The target is the bacterial large ribosomal subunit protein uL23: MHPLEVLRRPVVTEKSVLMAEEGKYVFQTHPNANKMQIKEAVTQAFEVTVLKVNTLTMPGKRRRSRQRGGWESRSKAWKKAIVTLAPGERIELFESP

The starting binder is an antibody Fv: VH: QVQLVQSGAEVKKPGASVKVSCETSGYNVTDYAISWVRQAPGHGLEWMGWIDFSNGKTNYAQKLQGRVTMTTDTSTSTAYMELRSLRSDDTAVYYCARPLSSRSQLGYWGQGTLVTVSS VL: DIQMTQSPSSVSASVGDRVTITCRASQGIDTALAWFQHKPGKAPKLLIYAASTLRSGVPSRFSGSGSGTDFTLTISSLQPEDFATYYCQQILSEPWTFGQGTRLEIK

Co-folded model of the target and the binder:
């Protein structure tokens, strides 16, 4: 899997901003990316040392289908990655002046 | 392009102080710390400490605590390292360095400043 | 403090040789390890960070491996410009200690 396909976007919420103070950063990743691929992608993209990657599969949003066939969730599940950096390292995700 | 330019070589007597400057350019200085690293003749590299341009916070190697002071001048984008109570074993080339992103992986270096301590 | 011990202290090699330098940490540092090249009269040059990630612009003949306490820098085919002293540095815990260095000399 190409490294540019591994990381999709940072997840920026009030909780994830607080986690950044502890050296932890949250990303949405390609659903087929494994921890090693995520670690390498973050390491190269941000020039940081990654100590740990935790992944979660997040459920997709439910949608009511109006087509014949009834109810069905149509949003795809997505993978959330929590990346722990070496002490003192940080990633500037949305700090713009 | 990121550039770190240090002050010139100095010759000092034991007991004196030296202050080495490191003028930076090509980046926003408040985004990074500056580390100082030295190398005595016949010895390896020794990390001395860092200073954060954004807030002036420092962290010194314990063996130098009490003799070293690192400061910054954001208006001139210059970092300073002062070493007091010089001894002959402080003879070294002193480097300033900036990390790759905001941290300790020192990717950008000054040219070095030789400080010679002799009677 | 975390001590970093390099081996060998020096190595004599010819152009084209494969050279391996090792670095051992006194306690686990995960992959928080950098490799530097240092030539007399020049500033140190960062080659590898995060134990195995090659810095942009560094030749691909350099590679790093390891995690925990045991790390290796490999030069797959030595070039004349590679004669230098090489240092590892741990960045997990301050003070960010360097190894004592490995001097690579032309045979």
């Amino acid at each position: 899997m190409h490294p540019l396909e591994v990381l999709r976007r940072p997840v920026v919420t009030e909780k994830s901003v607080l986690m950044a103070e502890e050296g932890k950063y949250v990303f949405q990743t390609h659903p087929n990316a494994n921890k090693m691929q995520i670690k390498e992608a973050v390491t190269q993209a941000f020039e940081v040392t990654v100590l740990k990657v935790n992944t979660l599969t997040m459920p997709g949003k439910r949608r009511r289908s109006r087509q014949r066939g009834g109810w069905e969730s149509r949003s795809k599940a997505w993978k959330k990655a929590i990346v722990t950096l070496a002490p003192g390292e940080r990633i500037e995700l949305f700090e713009s002046p | 392009q990121v550039q770190l330019v240090q002050s010139g070589a100095e010759v000092k007597k034991p007991g004196a102080s030296v202050k080495v400057s490191c003028e930076t350019s090509g980046y926003n200085v408040t985004d990074y710390a500056i580390s100082w690293v030295r190398q005595a003749p016949g010895h390896g590299l020794e990390w001395m400490g860092w200073i954060d341009f954004s807030n002036g916070k420092t962290n010194y190697a314990q063996k130098l605590q009490g003799r070293v002071t690192m400061t910054t001048d954001t208006s001139t984008s210059t970092a300073y390292m002062e070493l007091r109570s010089l001894r002959s074993d402080d003879t070294a080339v002193y480097y300033c360095a900036r990390p790759l992103s905001s941290r300790s992986q020192l990717g950008y270096w000054g040219q070095g400043t030789l400080v010679t301590v002799s009677s | 403090d975390i001590q970093m011990t390099q081996s060998p202290s020096s190595v004599s090699a010819s152009v084209g040789d494969r050279v391996t330098i090792t670095c051992r940490a006194s306690q686990g540092i995960d992959t928080a390890l950098a490799w530097f090249q240092h030539k007399p009269g020049k500033a140190p040059k960062l080659l590898i960070y995060a134990a195995s990630t090659l810095r942009s612009g560094v030749p691909s003949r350099f590679s790093g491996s390891g995690s925990g306490t045991d790390f290796t820098l490999t030069i797959s085919s030595l070039q004349p410009e590679d004669f230098a002293t090489y240092y590892c540095q741990q960045i997990l815990s301050e003070p960010w200690t360097f190894g004592q260095g490995t001097r690579l000399e032309i045979k």

The site includes a target helix around Thr43, the stretch from Glu47 to Leu51, and a loop from Ala86 to Arg90. At the start, heavy-chain CDR-H3 meets target Glu47, Thr49, Glu89 and Arg90, while the light chain covers a patch including target Lys39, Thr43, Leu51 and Pro87. Numbering is sequential along each chain, and each mutant is compared with the template, the best design so far. Every structure and effect on binding here is computed, not measured.

## Mutant 1

Is heavy-chain Arg103Leu/Gln105Ser a better binder than the template?

Result: Yes, it is predicted to be better, and it becomes the template. Heavy-chain Leu103 rests against target Gly88, which arginine only grazes. Heavy-chain Ser105 gives up glutamine's hydrogen bonds to target Thr49 and Glu89, while light-chain Thr31 gains one to the target Val50 backbone. A closer fit may outweigh the lost bonds, though neither substitution can be credited alone.

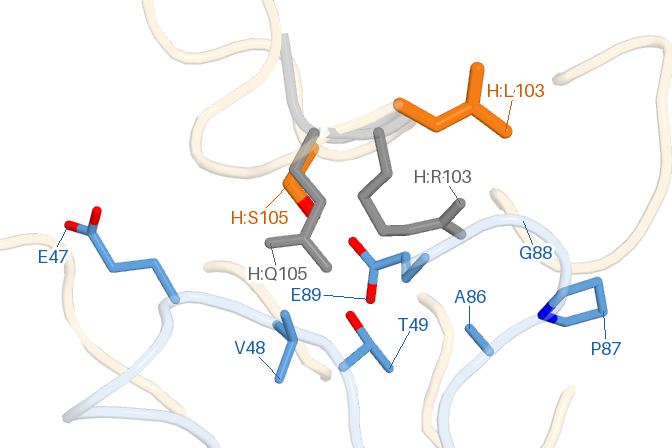
Heavy-chain Arg103Leu/Gln105Ser near target Thr49, Gly88 and Glu89, with old side chains gray, new ones orange and target residues blue. Each close-up shows one of several predicted models, with close polar atoms joined by dashes; only those that persist from model to model count as bonds in the text.

## Mutant 2

Does light-chain Thr31Glu/Ile91Thr disrupt association with the target?

Result: Yes, predicted association is severely disrupted. In the template, light-chain Thr31 bonds to the target Val50 backbone, and light-chain Ile91 brushes target Thr49 and Ala86. The mutant cannot be placed reliably, so its contacts are unknown.

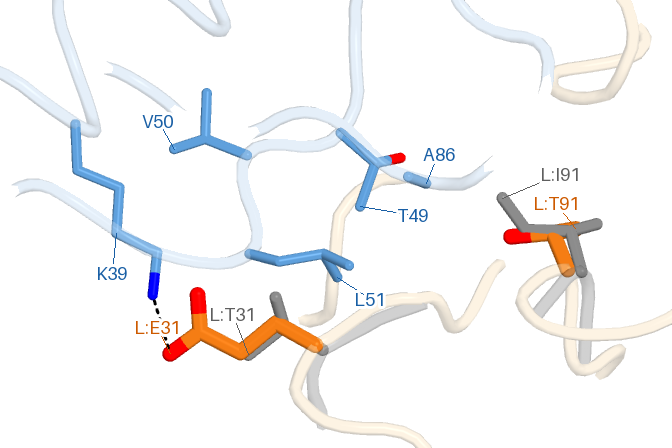
Light-chain Thr31Glu/Ile91Thr near target Thr49, Val50 and Ala86.

## Mutant 3

How does heavy-chain Ser101Leu/Ser104Gln with light-chain Thr53Ile fare against the target?

Result: It fares far worse in the model, with no dependable pose. The template's serines hydrogen-bond to the target's Arg90 backbone and Glu89, respectively, and light-chain Thr53 lies against target Thr43. Leucine's side chain cannot hydrogen-bond, which may contribute.

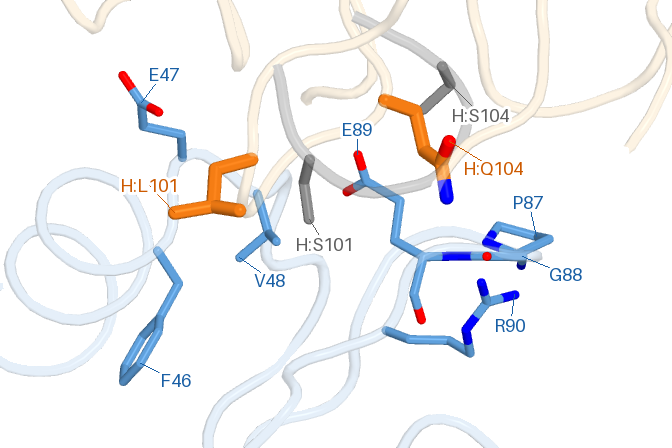
Heavy-chain Ser101Leu/Ser104Gln overlaid on the template's pose, near target Glu89 and Arg90.

## Mutant 4

Is the interaction likely to be reinforced by heavy-chain Asp31Asn with light-chain Asp30Glu?

Result: No, it is predicted to stay about the same, and the template is kept. Heavy-chain residue 31 still skims target Arg90, and light-chain residue 30 still leans on target Leu51, as befits conservative substitutions.

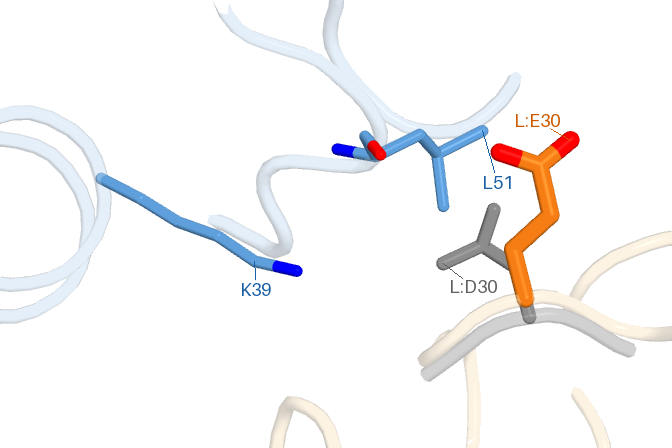
Light-chain Asp30Glu beside target Lys39 and Leu51.

## Mutant 5

Does heavy-chain Leu100Phe/Ser102Tyr make a better binder?

Result: No, predicted binding is much poorer, and the pose is uncertain. The template's heavy-chain Leu100 packs against target Glu47, while heavy-chain Ser102 bonds to the target backbone at Gly88 and Arg90. Aromatic rings may be too bulky for so close an approach.

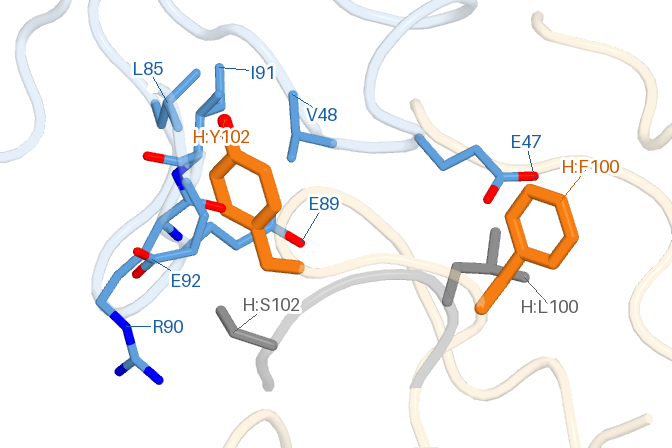
Heavy-chain Leu100Phe/Ser102Tyr overlaid on the template's pose, near target Glu47 and Arg90.

## Mutant 6

Does heavy-chain Lys57Glu/Leu103Arg with light-chain Thr31Asp disrupt association?

Result: Yes, modelled association suffers greatly, and no clear pose emerges. Heavy-chain Lys57 has no consistent target contact, so the likelier causes are losing heavy-chain Leu103 against target Gly88, or light-chain Thr31 against the target Val50 backbone.

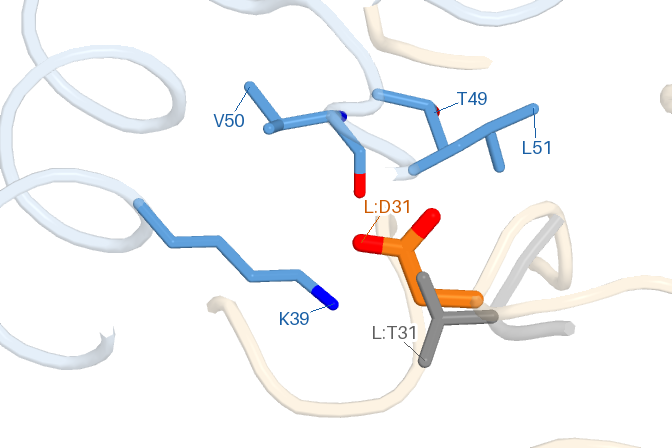
Light-chain Thr31Asp overlaid on the template's pose, near target Lys39 and Val50.

## Mutant 7

How does heavy-chain Ser101Arg with light-chain Ala50Val compare with the template?

Result: It is predicted to fare far worse. Heavy-chain Ser101 bonds to the target Arg90 backbone, and light-chain Ala50 sits against target Thr49. Larger replacements may crowd these spots, but there is no trustworthy pose to confirm it.

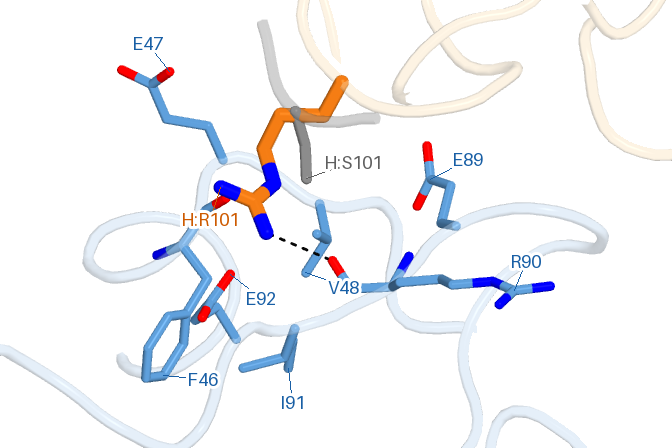
Heavy-chain Ser101Arg near target Phe46, Glu89 and Arg90.

## Mutant 8

Is light-chain Tyr49His/Leu92Asp likely to reinforce the interaction?

Result: No, the computed interaction is badly undermined, and the placement is doubtful. Light-chain Tyr49, a framework residue, bonds to the target Thr43 backbone and lies against target Thr43 and Glu47; light-chain Leu92 covers target Pro87. Histidine may fall short, and aspartate is a poor match for a nonpolar ring.

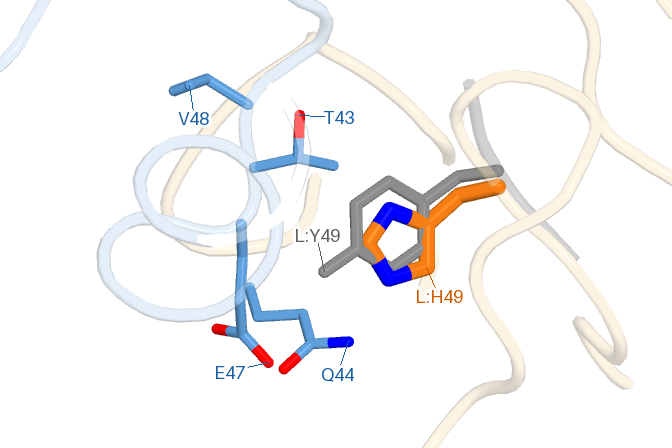
Light-chain Tyr49His overlaid on the template's pose, near target Thr43 and Glu47.

## Mutant 9

Is heavy-chain Ser101Leu/Ser105Asn with light-chain Leu92Met the better binder?

Result: No, it is expected to bind far more poorly, and its pose is unresolved. Leucine again removes the hydroxyl that bonds to the target Arg90 backbone. Changes at heavy-chain 105, near target Thr49 and Glu89, and light-chain 92, on target Pro87, may share the blame.

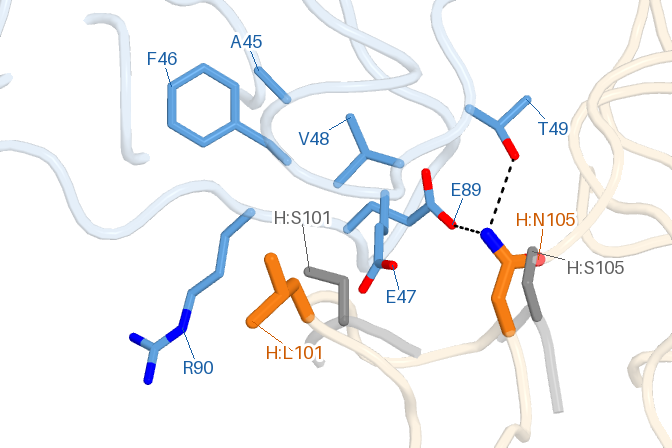
Heavy-chain Ser101Leu/Ser105Asn near target Thr49, Glu89 and Arg90.

## Mutant 10

Does heavy-chain Leu100Pro with light-chain Thr53Asn disrupt association?

Result: Yes, the model predicts a large disruption and offers no firm pose. The replaced residues pack against target Glu47 and Thr43, respectively. Both contacts are at risk, and proline may also distort CDR-H3.

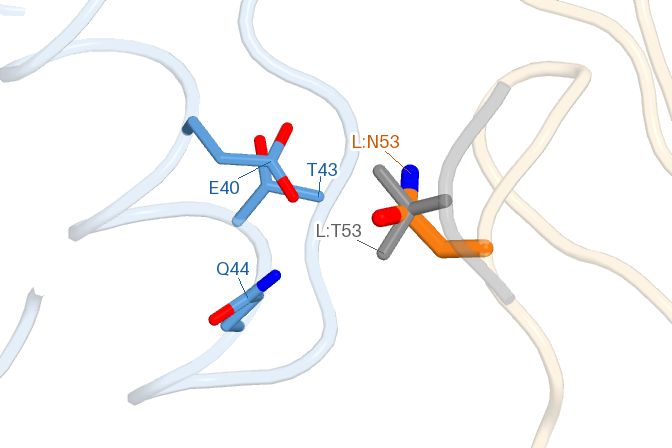
Light-chain Thr53Asn beside target Glu40, Thr43 and Gln44.

## Mutant 11

How does heavy-chain Ser102Leu/Ser105Asn fare?

Result: It fares far worse in the prediction. Heavy-chain Leu102 still touches target Arg90 but loses serine's bonds to the target backbone at Gly88 and Arg90. Heavy-chain Ser101 loses its backbone bond too. A new bond from heavy-chain Asn105 to target Glu89 does not compensate, suggesting that the backbone bonds matter more.

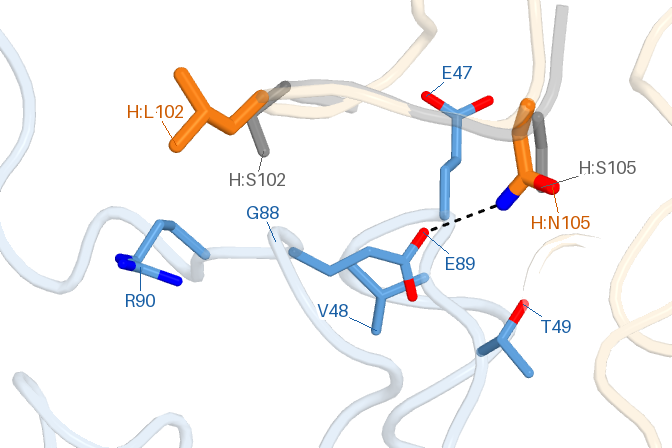
Heavy-chain Ser102Leu/Ser105Asn near target Gly88, Glu89 and Arg90.

## Mutant 12

Might heavy-chain Leu100Val with light-chain Asp30Leu/Tyr49Pro reinforce the interaction?

Result: No, it is predicted to be greatly undermined, with no reliable placement. Proline removes the ring and hydroxyl that meet target Thr43 and could strain the framework. The other substitutions alter residues lying against target Glu47 and Leu51, so the cause stays open.

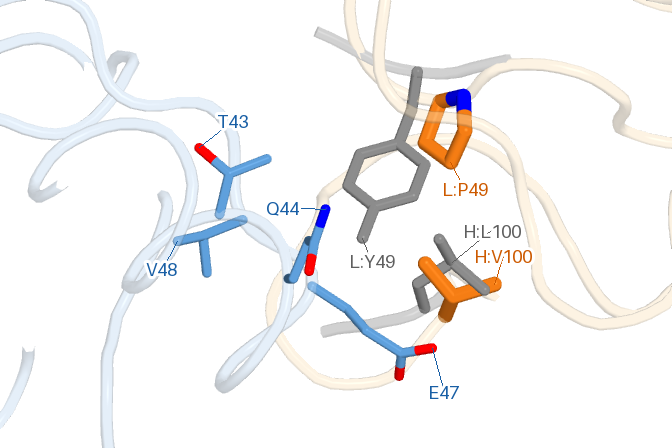
Heavy-chain Leu100Val and light-chain Tyr49Pro overlaid on the template's pose, near target Thr43 and Glu47.

## Mutant 13

Is heavy-chain Leu100Phe with light-chain Thr31Val/Tyr49Phe a better binder?

Result: No, it is modelled as a much poorer one, of uncertain orientation. Both light-chain substitutions remove hydroxyls from residues that bond to the target backbone, at Val50 and Thr43. Extra heavy-chain bulk against target Glu47 could also hurt.

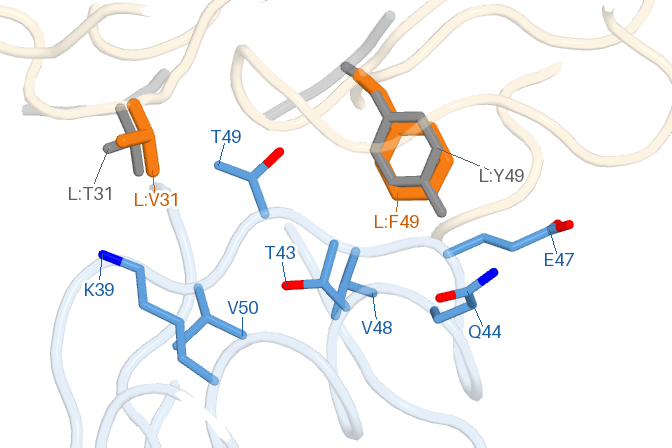
Light-chain Thr31Val/Tyr49Phe near target Thr43, Glu47 and Val50.

## Mutant 14

Does heavy-chain Ser101Asn/Ser104Gly with light-chain Thr31Gly disrupt association?

Result: No, predicted association is promoted, and this mutant becomes the template. Heavy-chain Asn101 keeps the bond to the target Arg90 backbone, adds one to the target Phe46 backbone, and nestles against target Val48 and Glu89. Its amide, both donor and acceptor, seems suited to bridging these segments.

The glycines surrender bonds to target Glu89 and the target Val50 backbone, perhaps making room. Heavy-chain Ser102 switches from the backbone of target Arg90 to its side chain, and light-chain Thr53 gains a bond to target Glu40. The substitutions' separate contributions are unknown.

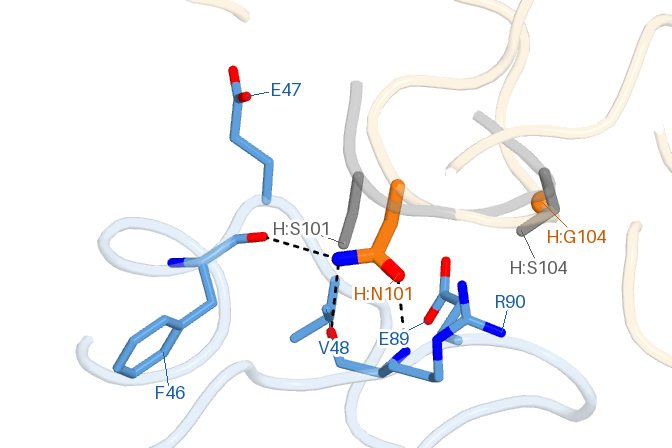
Heavy-chain Ser101Asn/Ser104Gly near target Phe46, Val48, Glu89 and Arg90.

## Mutant 15

How does heavy-chain Leu100Arg/Leu103Phe with light-chain Ala32Trp fare?

Result: It is computed to fare far worse, without a convincing pose. The template's leucines rest on target Glu47 and Gly88, and light-chain Ala32 just reaches target Thr49 and Leu51. All the replacements are larger, so crowding may outweigh any attraction between arginine and target Glu47.

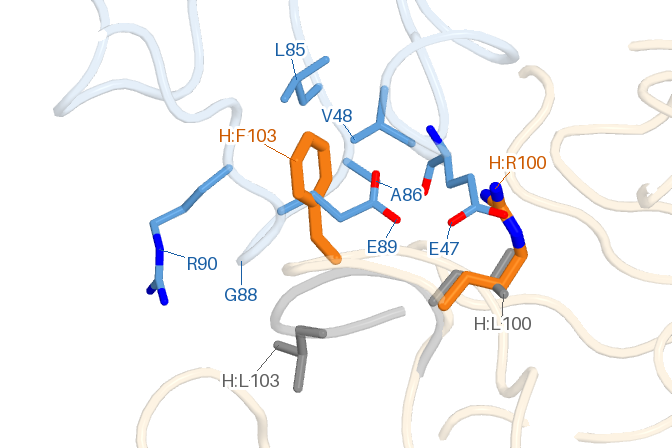
Heavy-chain Leu100Arg/Leu103Phe overlaid on the template's pose, near target Glu47 and Gly88.

## What the target wants

The best design is mutant 14, carrying heavy-chain Ser101Asn/Arg103Leu/Ser104Gly/Gln105Ser and light-chain Thr31Gly: VH: QVQLVQSGAEVKKPGASVKVSCETSGYNVTDYAISWVRQAPGHGLEWMGWIDFSNGKTNYAQKLQGRVTMTTDTSTSTAYMELRSLRSDDTAVYYCARPLNSLGSLGYWGQGTLVTVSS VL: DIQMTQSPSSVSASVGDRVTITCRASQGIDGALAWFQHKPGKAPKLLIYAASTLRSGVPSRFSGSGSGTDFTLTISSLQPEDFATYYCQQILSEPWTFGQGTRLEIK

It is predicted to bind far better than the starting antibody, with moderate confidence in the modelled interface.

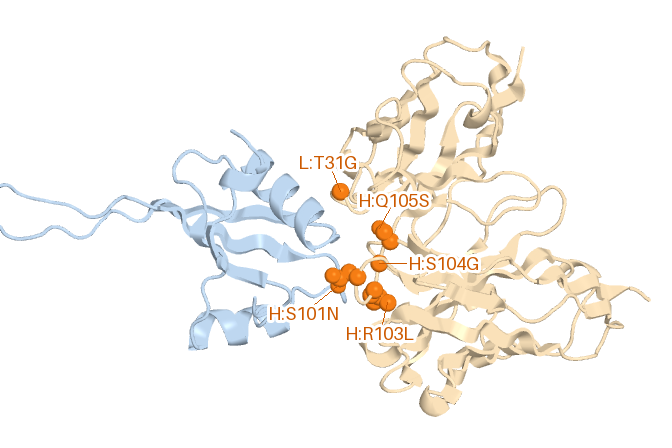
The final complex, with the target pale blue, the binder pale orange and side chains that differ from the start as orange spheres.

The predictions favor a CDR-H3 with compact polar residues between nonpolar ones. Heavy-chain Asn101 bridges the target backbone at Phe46 and Arg90, heavy-chain Ser102 bonds to target Arg90, and heavy-chain Leu100 and Leu103 cover target Glu47 and Gly88. Small residues suit heavy-chain 104 and 105 and light-chain 31, even at the cost of hydrogen bonds.

On the light chain, the favored design keeps Tyr49 and Thr53 to hydrogen-bond with the target helix, a small Ala50 against target Thr49, and a nonpolar Leu92, now against target Leu51.

Because the substitutions come in groups, the cautions are inferences. The predictions argue against large or nonpolar side chains at heavy-chain 101 and 102, against acidic ones at light-chain 31, and against replacing heavy-chain Leu100 or light-chain Tyr49.